Nanobody substitutions against a Flavobacterium T9SS type A sorting domain

The surface covered by this binder is a patch of beta strands and adjoining loops on a T9SS type A sorting domain-containing protein from Flavobacterium. The target sequence may represent a single domain of that protein. The binder is a 119-residue nanobody (VHH), numbered sequentially along its chain. All structures and binding effects described here are computed, and none is measured.

Target sequence: MSFDVQVAIALSPNPSNGELIKINSNLELDVIELYAVNGQLVQKIEQPTRVGEVYELKNLEKGFYLAKITTGAQSVIKKIIVQ

Starting nanobody: QVQLQESGGGLVQAGGSLRLSCAASGTTFPVLYSGWYRQAPGKQREWVAGIFPLGLTFYADFVKGRFTISRDNAKNTVFLQMNSLKPEDTAVYYCNRENKENLDDFGPWGKGTQVTVSS

Predicted starting complex, target first:
């Protein structure tokens, strides 16, 4: 199994009820950006704080989101389903 | 299930241009997101660009204005216009599409289209 930044960042629960979504990664994340399907930036977290290997997203309304997560020079896109 | 077919790759000299296409076939659902990814040999697949239903576009930082994602809804096709290509852009390029009905990780993936940029 080769290393993959997409696999090294995991979100749970997904689907979620939106109250709390944990982003699990041992990588230092520089920016987390959440976009709704209409392209609106819903949240942007610069230099997010982690506890252990966990970052938190809170208080999302129902919908489909894309999270652009930046670490170093790389970015990954993760989908988030809130229902 | 939707079948995706990437095309438009090839061999090009540095500084050149290519236009990739991603055609979808099979049963379709309302599209919430279309994206392009790439993977070089021995490297991880990385996100390149994405487009939302209302036409808002997003790009990875390494693109630096060189690529443009677009779509033609009438033809159910997404494009990636790649200009000012560099040897570092050499990779297999993949597209994907997402909708409300697909709650899993990103997919399906096609076979991709090879882009080779010679110096």
């Amino acid at each position: 199994m080769s290393f993959d930044v997409q696999v090294a960042i995991a979100l749970s629960p997904n689907p979620s009820n939106g109250e709390l979504i944990k982003i699990n990664s041992n990588l230092e994340l520089d920016v987390i950006e959440l976009y709704a399907v209409n392209g609106q930036l819903v949240q942007k977290i610069e230099q997010p704080t982690r506890v252990g290997e966990v970052y938190e997203l809170k208080n999302l309304e129902k919908g489909f989101y894309l999270a652009k997560i930046t670490t170093g020079a790389q970015s990954v896109i993760k989908k988030i389903i809130v229902q | 299930q939707v079948q995706l077919q990437e095309s438009g790759g090839g061999l090009v000299q540095a500084g050149g241009s290519l236009r990739l296409s991603c055609a979808a076939s099979g049963t379709t659902f309302p599209v919430l997101y279309s994206g392009w990814y790439r993977q070089a040999p021995g490297k991880q697949r990385e996100w390149v660009a994405g487009i939302f239903p209302l036409g808002l576009t997003f790009y990875a930082d390494f693109v630096k204005g060189r690529f443009t994602i677009s779509r033609d809804n009438a033809k159910n096709t997404v494009f990636l216009q790649m200009n000012s290509l560099k040897p570092e852009d050499t990779a297999v390029y993949y597209c994907n599409r997402e909708n409300k009905e697909n709650l899993d990780d990103f997919g399906p993936w096609g076979k991709g289209t090879q882009v080779t940029v010679s110096s």

Each variant is made from the template, meaning the best design so far, and compared with it. The first template is the starting nanobody, which cannot be placed on the target with confidence.

The Y59F variant is predicted to be an equivalent binder. It removes the hydroxyl from Tyr59 in CDR2, but the binding mode is uncertain with either ring, so the result says little about this position. The template stays.

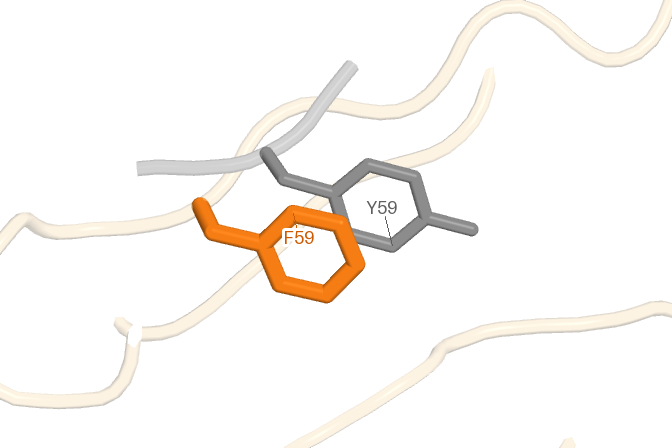
Y59F has no target residue near enough to draw; in the close-ups, old side chains are gray, new ones orange and target residues blue. Each close-up shows one of several predicted models, with close polar atoms joined by dashes; some don't hold up in repeat predictions, and the text doesn't count them.

For predicted binding, F52M+F106P is neutral. Aromatic rings in CDR2 and CDR3 give way to a flexible methionine and a rigid proline. The complex remains unresolved, leaving no contacts to compare, and neither substitution is kept.

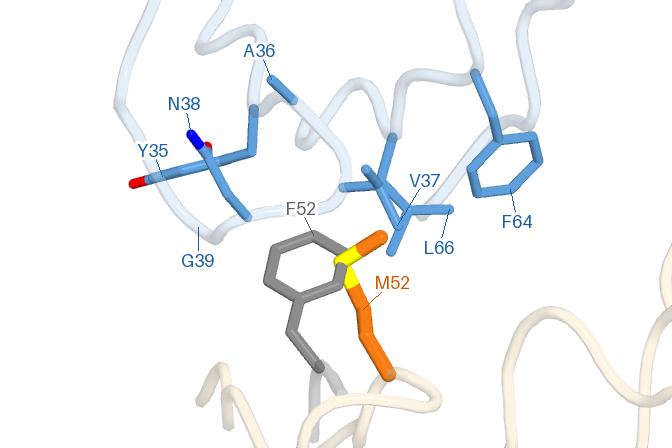
F52M with target Tyr35, Ala36, Val37, Asn38, Gly39, Phe64 and Leu66.

With F58L in the sequence, affinity is expected to be higher. The nanobody now takes up a defined position, with Leu58 of CDR2 lying against target Tyr35. Leucine keeps the hydrophobic character of phenylalanine with less bulk, which may let it fit beside the tyrosine ring. This variant becomes the template.

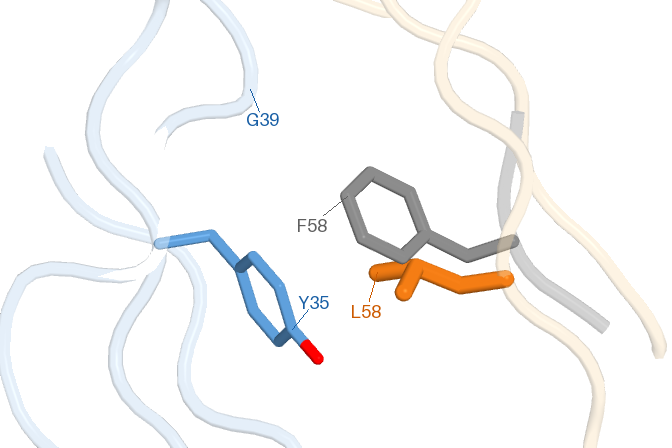
F58L with target Tyr35 and Gly39.

The Y33K+L58N+F106E variant is modelled as a severely impaired binder. In the template, Tyr33 of CDR1 rests on target Leu66, Leu58 on Tyr35, and Phe106 of CDR3 on Lys79. All three become polar or charged, and no reliable binding mode survives. Loss of hydrophobic packing is a likely cause, though the damage cannot be divided among the substitutions. The template is retained.

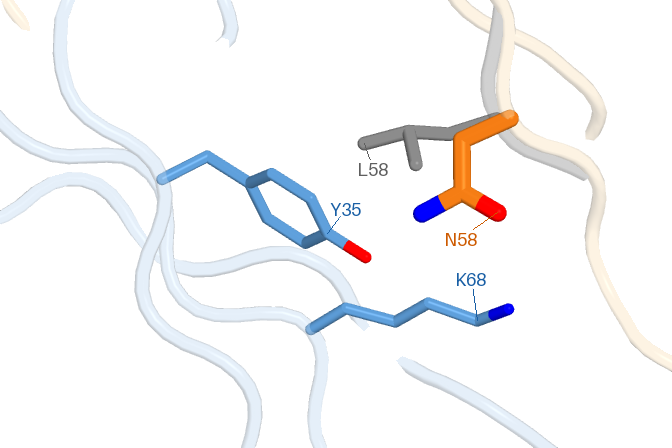
L58N, laid onto the earlier design's pose, with target Tyr35 and Lys68.

L54A+L58Y+Y59F is predicted to be detrimental to binding and is dropped. In the template's CDR2, Leu54 grazes target Asn38, Leu58 meets Tyr35, and Tyr59 makes a backbone hydrogen bond to Lys68. The variant has no dependable placement. Phenylalanine can offer the same backbone bond, so suspicion falls more on the return of a ring to position 58, although that change is not isolated.

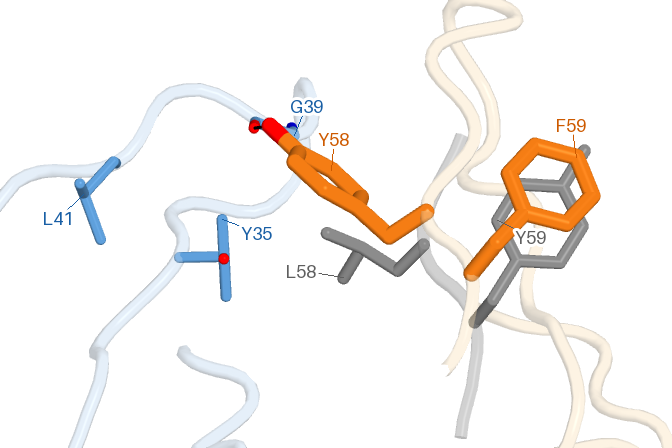
L58Y and Y59F with target Tyr35, Gly39 and Leu41.

Once L32I+L58F+F106L is introduced, computed affinity is lower. The template has Leu32 of CDR1 against target Val37 and Phe64, Leu58 against Tyr35, and Phe106 against Lys79. All three replacements are hydrophobic, yet the docking becomes uncertain, suggesting that shape matters too. Reversing the helpful F58L could be explanation enough, but the other two may contribute. The template stays.

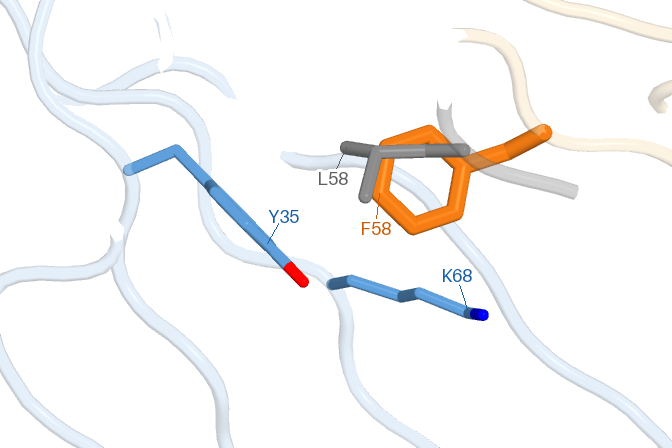
L58F with target Tyr35 and Lys68.

The N99V variant is a better binder in the prediction. Neither asparagine nor valine at this CDR3 position keeps a steady contact with the target. Nearby, however, the binder's Glu101 gains contact with target Phe64 and its Leu103 with Ile80, while Leu32 loses its packing against Phe64. The effect seems indirect, perhaps because a beta-branched valine restricts the loop to a more suitable shape. N99V joins the template.

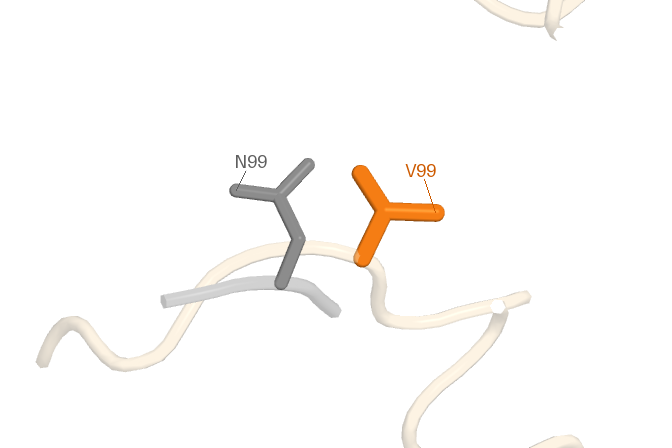
N99V, with no target residue close enough to be drawn.

For modelled binding, F52V+N102F is detrimental. The binder's Phe52 spans target Tyr35, Val37, Gly39 and Leu66, whereas the shorter valine reaches only Leu66. In CDR3, Asn102 hydrogen-bonds to target Lys79 through both backbone and side chain, and phenylalanine merely brushes that lysine. The binder gains a salt bridge from Asp61 to target Lys68 and a backbone bond from Asp105 to Lys79, but its contacts with Ala73 and that of Glu101 with Phe64 are lost. Either substitution could account for the decline, and neither is kept.

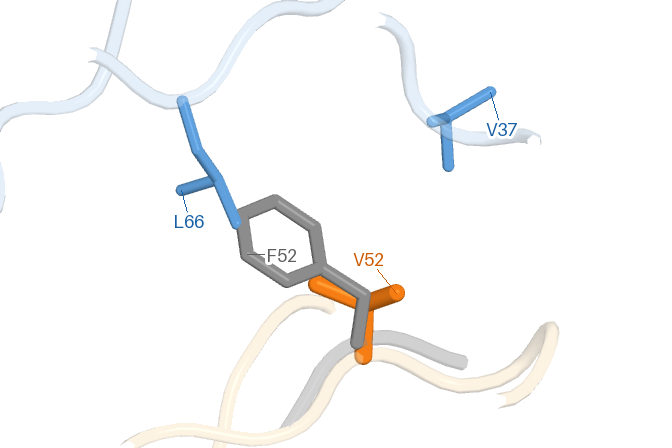
F52V, with the old binder laid onto the new pose, beside target Val37 and Leu66.

With F52M+L56R in place, predicted affinity rises. Met52 is long enough to cover the same target residues as phenylalanine: Tyr35, Val37, Gly39 and Leu66. Arg56, also in CDR2, preserves leucine's packing against Tyr35 and Gly39 and adds a hydrogen bond to the Gly39 backbone. The binder's Leu54 also settles onto target Asn38. Arginine's combination of an aliphatic stem and a hydrogen-bonding tip plausibly suits this site, but the gain belongs to the pair. Both enter the template.

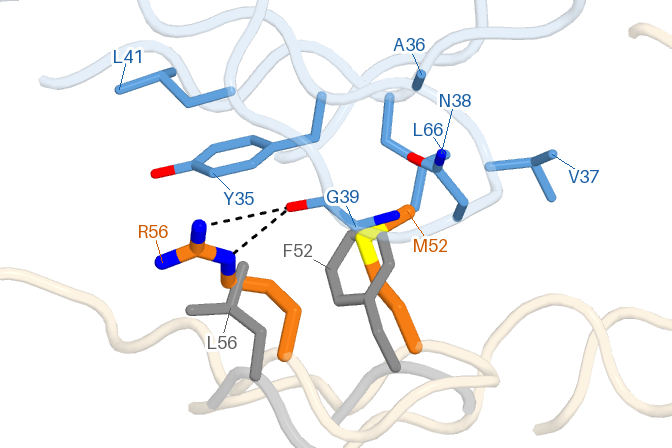
F52M and L56R with target Tyr35, Ala36, Val37, Asn38, Gly39, Leu41 and Leu66.

The K100E variant comes out as an equivalent binder in the model. Lys100 of CDR3 only skims target Phe64, and glutamate has no lasting contact, which probably explains why reversing the charge matters so little. A new backbone hydrogen bond from the binder's Gly42 to target Ser2 brings no evident benefit. The template is unchanged.

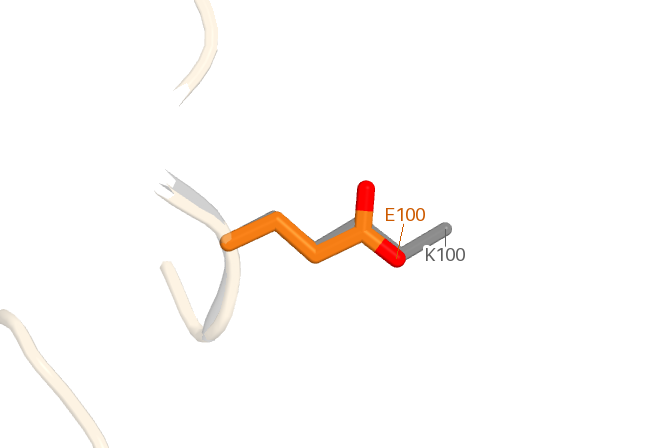
K100E, with no target residue within drawing range.

E98W is predicted to be highly detrimental to binding. Glu98 of CDR3 lies against target Lys79 and forms a salt bridge with it. Tryptophan touches a wider area, comprising Val37, Phe64, Leu66, Lys79 and Ile81, but it cannot pair with the charge, and the nanobody docks differently. The extra hydrophobic contact apparently does not make up for the lost salt bridge and the altered placement. Glu98 stays.

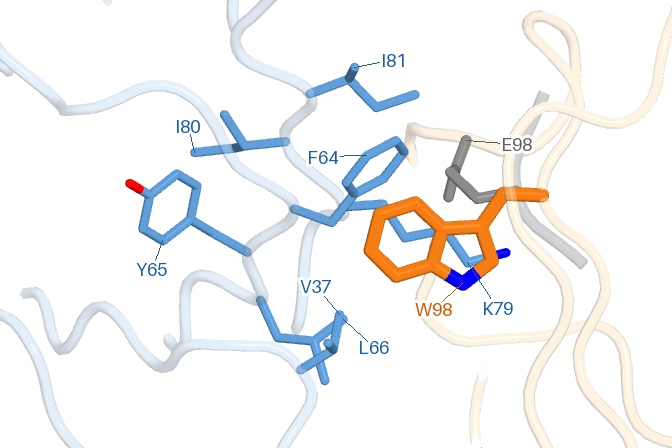
E98W, with the old binder laid onto the new pose, beside target Val37, Phe64, Tyr65, Leu66, Lys79, Ile80 and Ile81.

After K100E+N102D, expected affinity is about the same. Position 100 again loses its faint contact with target Phe64. Asp102 keeps the backbone hydrogen bond to target Lys79 and turns asparagine's side-chain bond into a salt bridge. The added charge may offer little because the binder's Glu98 already pairs with this lysine in the template. The pair is not adopted.

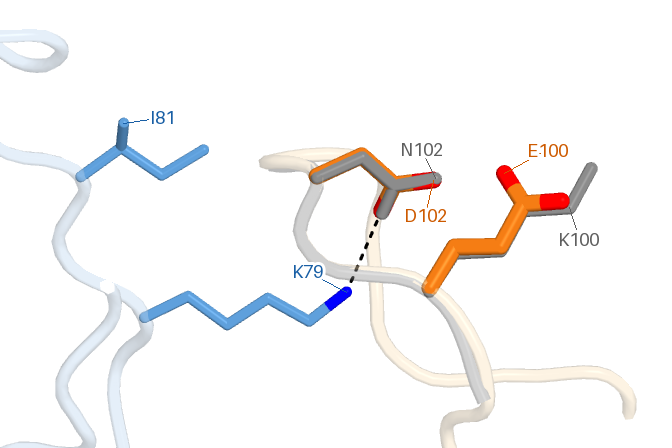
N102D and K100E with target Lys79 and Ile81.

The L54S variant is computed to bind about as well as the template. The binder's Leu54 leans on target Asn38, while serine hydrogen-bonds to that residue's backbone. One modest interaction seems to replace another, so this loop site can accept a small polar residue. The template keeps leucine.

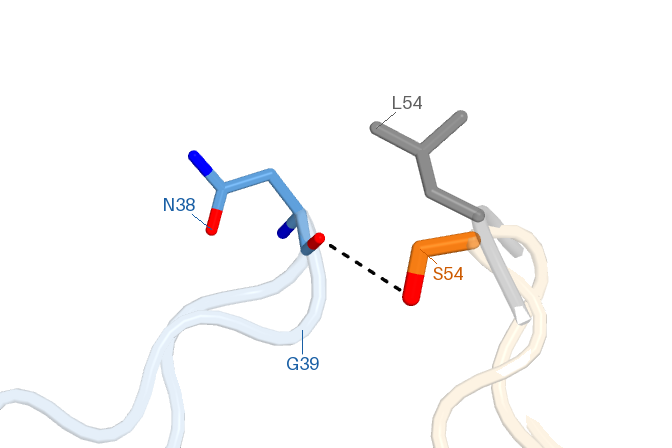
L54S with target Asn38 and Gly39.

For predicted binding, L58R is strongly detrimental. Leucine's contact with target Tyr35 goes, and the nanobody can no longer be positioned reliably. A long cationic side chain may be hard to accommodate between Tyr35 and the nearby target Lys68. Together with the variants carrying phenylalanine, tyrosine or asparagine here, this suggests a need for a compact, nonpolar residue. Leu58 is retained.

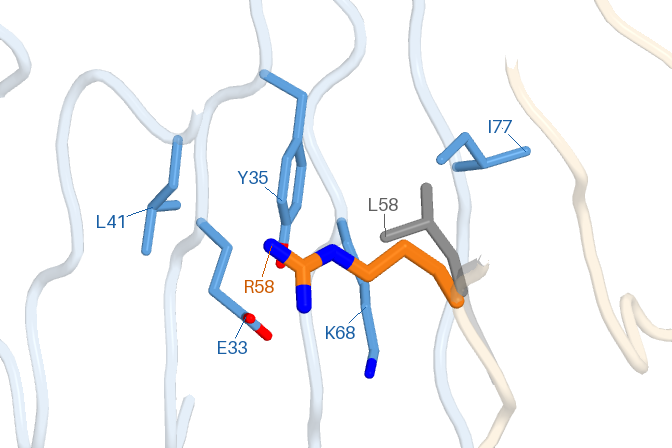
L58R, laid onto the earlier design's pose, with target Glu33, Tyr35, Leu41, Lys68 and Ile77.

Once L54Q+E101P is in the sequence, modelled affinity is lower. Gln54 still touches target Asn38, and Pro101 in CDR3 still touches Phe64, as the old residues do. What disappears is the contact between the binder's Leu103 and target Ile80. Proline may bend CDR3 unfavorably, although the two substitutions are not separated. The template stays.

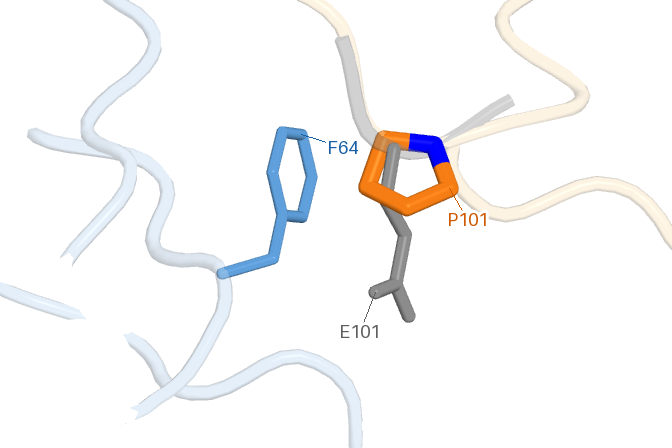
E101P with target Phe64.

The F106L variant is predicted to be an impaired binder. In the current template, Phe106 covers target Leu66, Ile77 and Lys79, while leucine only brushes Gln6. The interface shifts, with the binder's Leu32, Tyr33 and Gln44 gaining contacts as Met52 loses target Gly39 and Asp61 and Phe62 lose Ala73. A broad ring seems to fill this strand surface better than a branched aliphatic group. Phe106 stays.

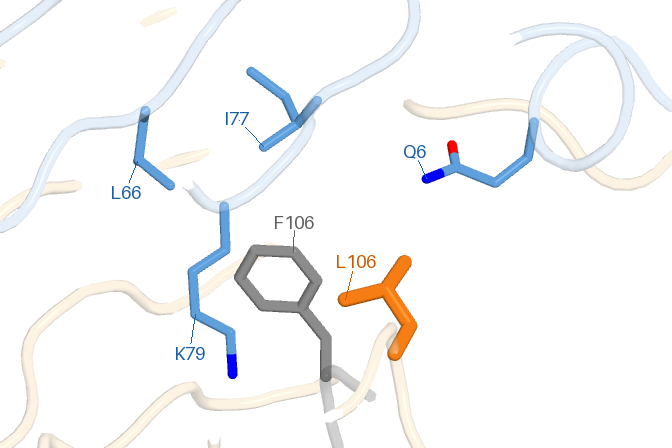
F106L with target Gln6, Leu66, Ile77 and Lys79.

F106P is detrimental to computed binding. Proline makes no stable contact in place of the ring's packing against target Leu66, Ile77 and Lys79. In addition, the binder's Asn102 loses its side-chain bond to Lys79, Leu103 leaves Ile80, and Met52 leaves Gly39. The neutral result for F52M+F106P probably reflects a template with no defined interface to lose. The substitution is discarded.

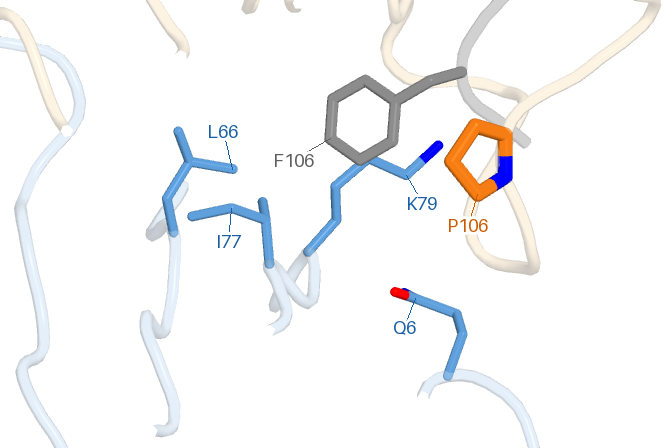
F106P with target Gln6, Leu66, Ile77 and Lys79.

With L32I+L54F+K100E, affinity is expected to be higher. Ile32 sits against target Val37 and Phe64, which leucine only grazes in this template. Phe54 keeps the contact with target Asn38, Glu100 makes no steady contact, and the binder's Glu101 gains one with Val37. Since K100E alone is neutral, closer packing at position 32 is a plausible source of the gain. L32I is never tested alone, however, and it also appears in the impaired variant with L58F and F106L. All three substitutions enter the template.

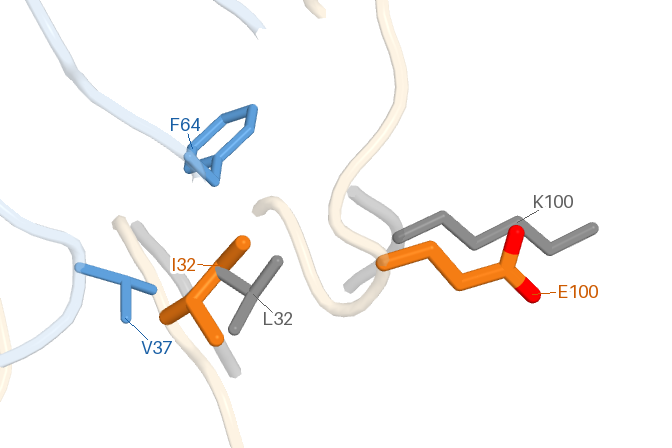
L32I and K100E with target Val37 and Phe64.

The F54I variant is an equivalent binder by prediction. Isoleucine rests on target Gly39 where phenylalanine rests on Asn38, and the binder's Pro53 takes over the Asn38 contact. Its Asp61 also gains a backbone-to-backbone hydrogen bond with target Ala73. Position 54 again appears tolerant, and the template keeps phenylalanine.

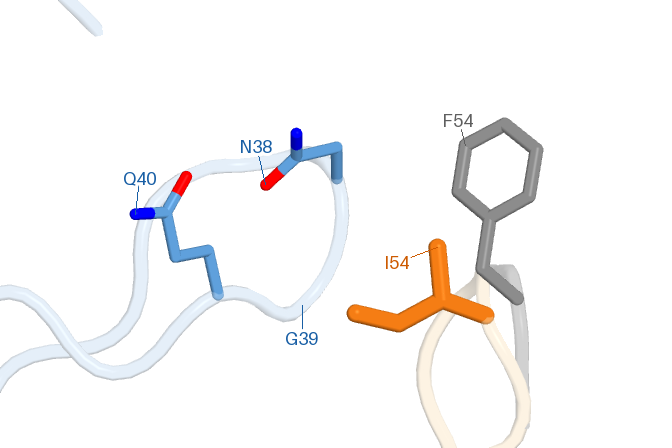
F54I with target Asn38, Gly39 and Gln40.

The best design overall carries L32I+F52M+L54F+L56R+F58L+N99V+K100E. It is predicted to bind far better than the starting nanobody, and its interface is modelled with confidence.

Final nanobody: QVQLQESGGGLVQAGGSLRLSCAASGTTFPVIYSGWYRQAPGKQREWVAGIMPFGRTLYADFVKGRFTISRDNAKNTVFLQMNSLKPEDTAVYYCNREVEENLDDFGPWGKGTQVTVSS

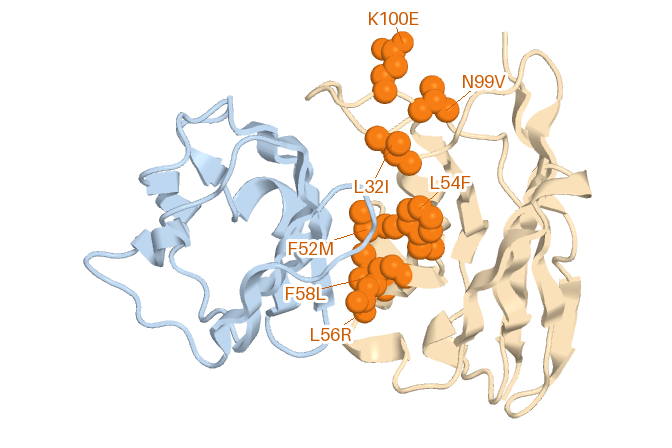
The whole final complex, with the target pale blue, the binder pale orange and side chains that differ from the start as orange spheres.

The predictions favor a binder that covers the target's hydrophobic strand surface with well-fitting side chains. Around target Tyr35, this means a compact leucine at binder position 58 and a far-reaching methionine or phenylalanine at 52. Arginine at 56 can both pack there and bond to the Gly39 backbone. Ile32 and Tyr33 cover target Val37, Phe64 and Leu66. The framework extends the interface, with Trp47 against target Lys68, Ser75 and Ile77, and Asp61 and Phe62 at Ala73.

Target Lys79 is the focus of CDR3. The favored arrangement has an acidic Glu98, a hydrogen-bonding asparagine or aspartate at 102, a backbone bond from Asp104 and the aromatic ring of Phe106. Leu103 reaches Ile80 and its neighbors, and Val99 seems to help indirectly. Positions 54 and 100 allow more freedom. The models argue against rings or polar residues at 58, tryptophan at 98, and leucine or proline at 106. With less certainty, because they occur only in combinations, they also disfavor valine at 52, proline at 101 and phenylalanine at 102.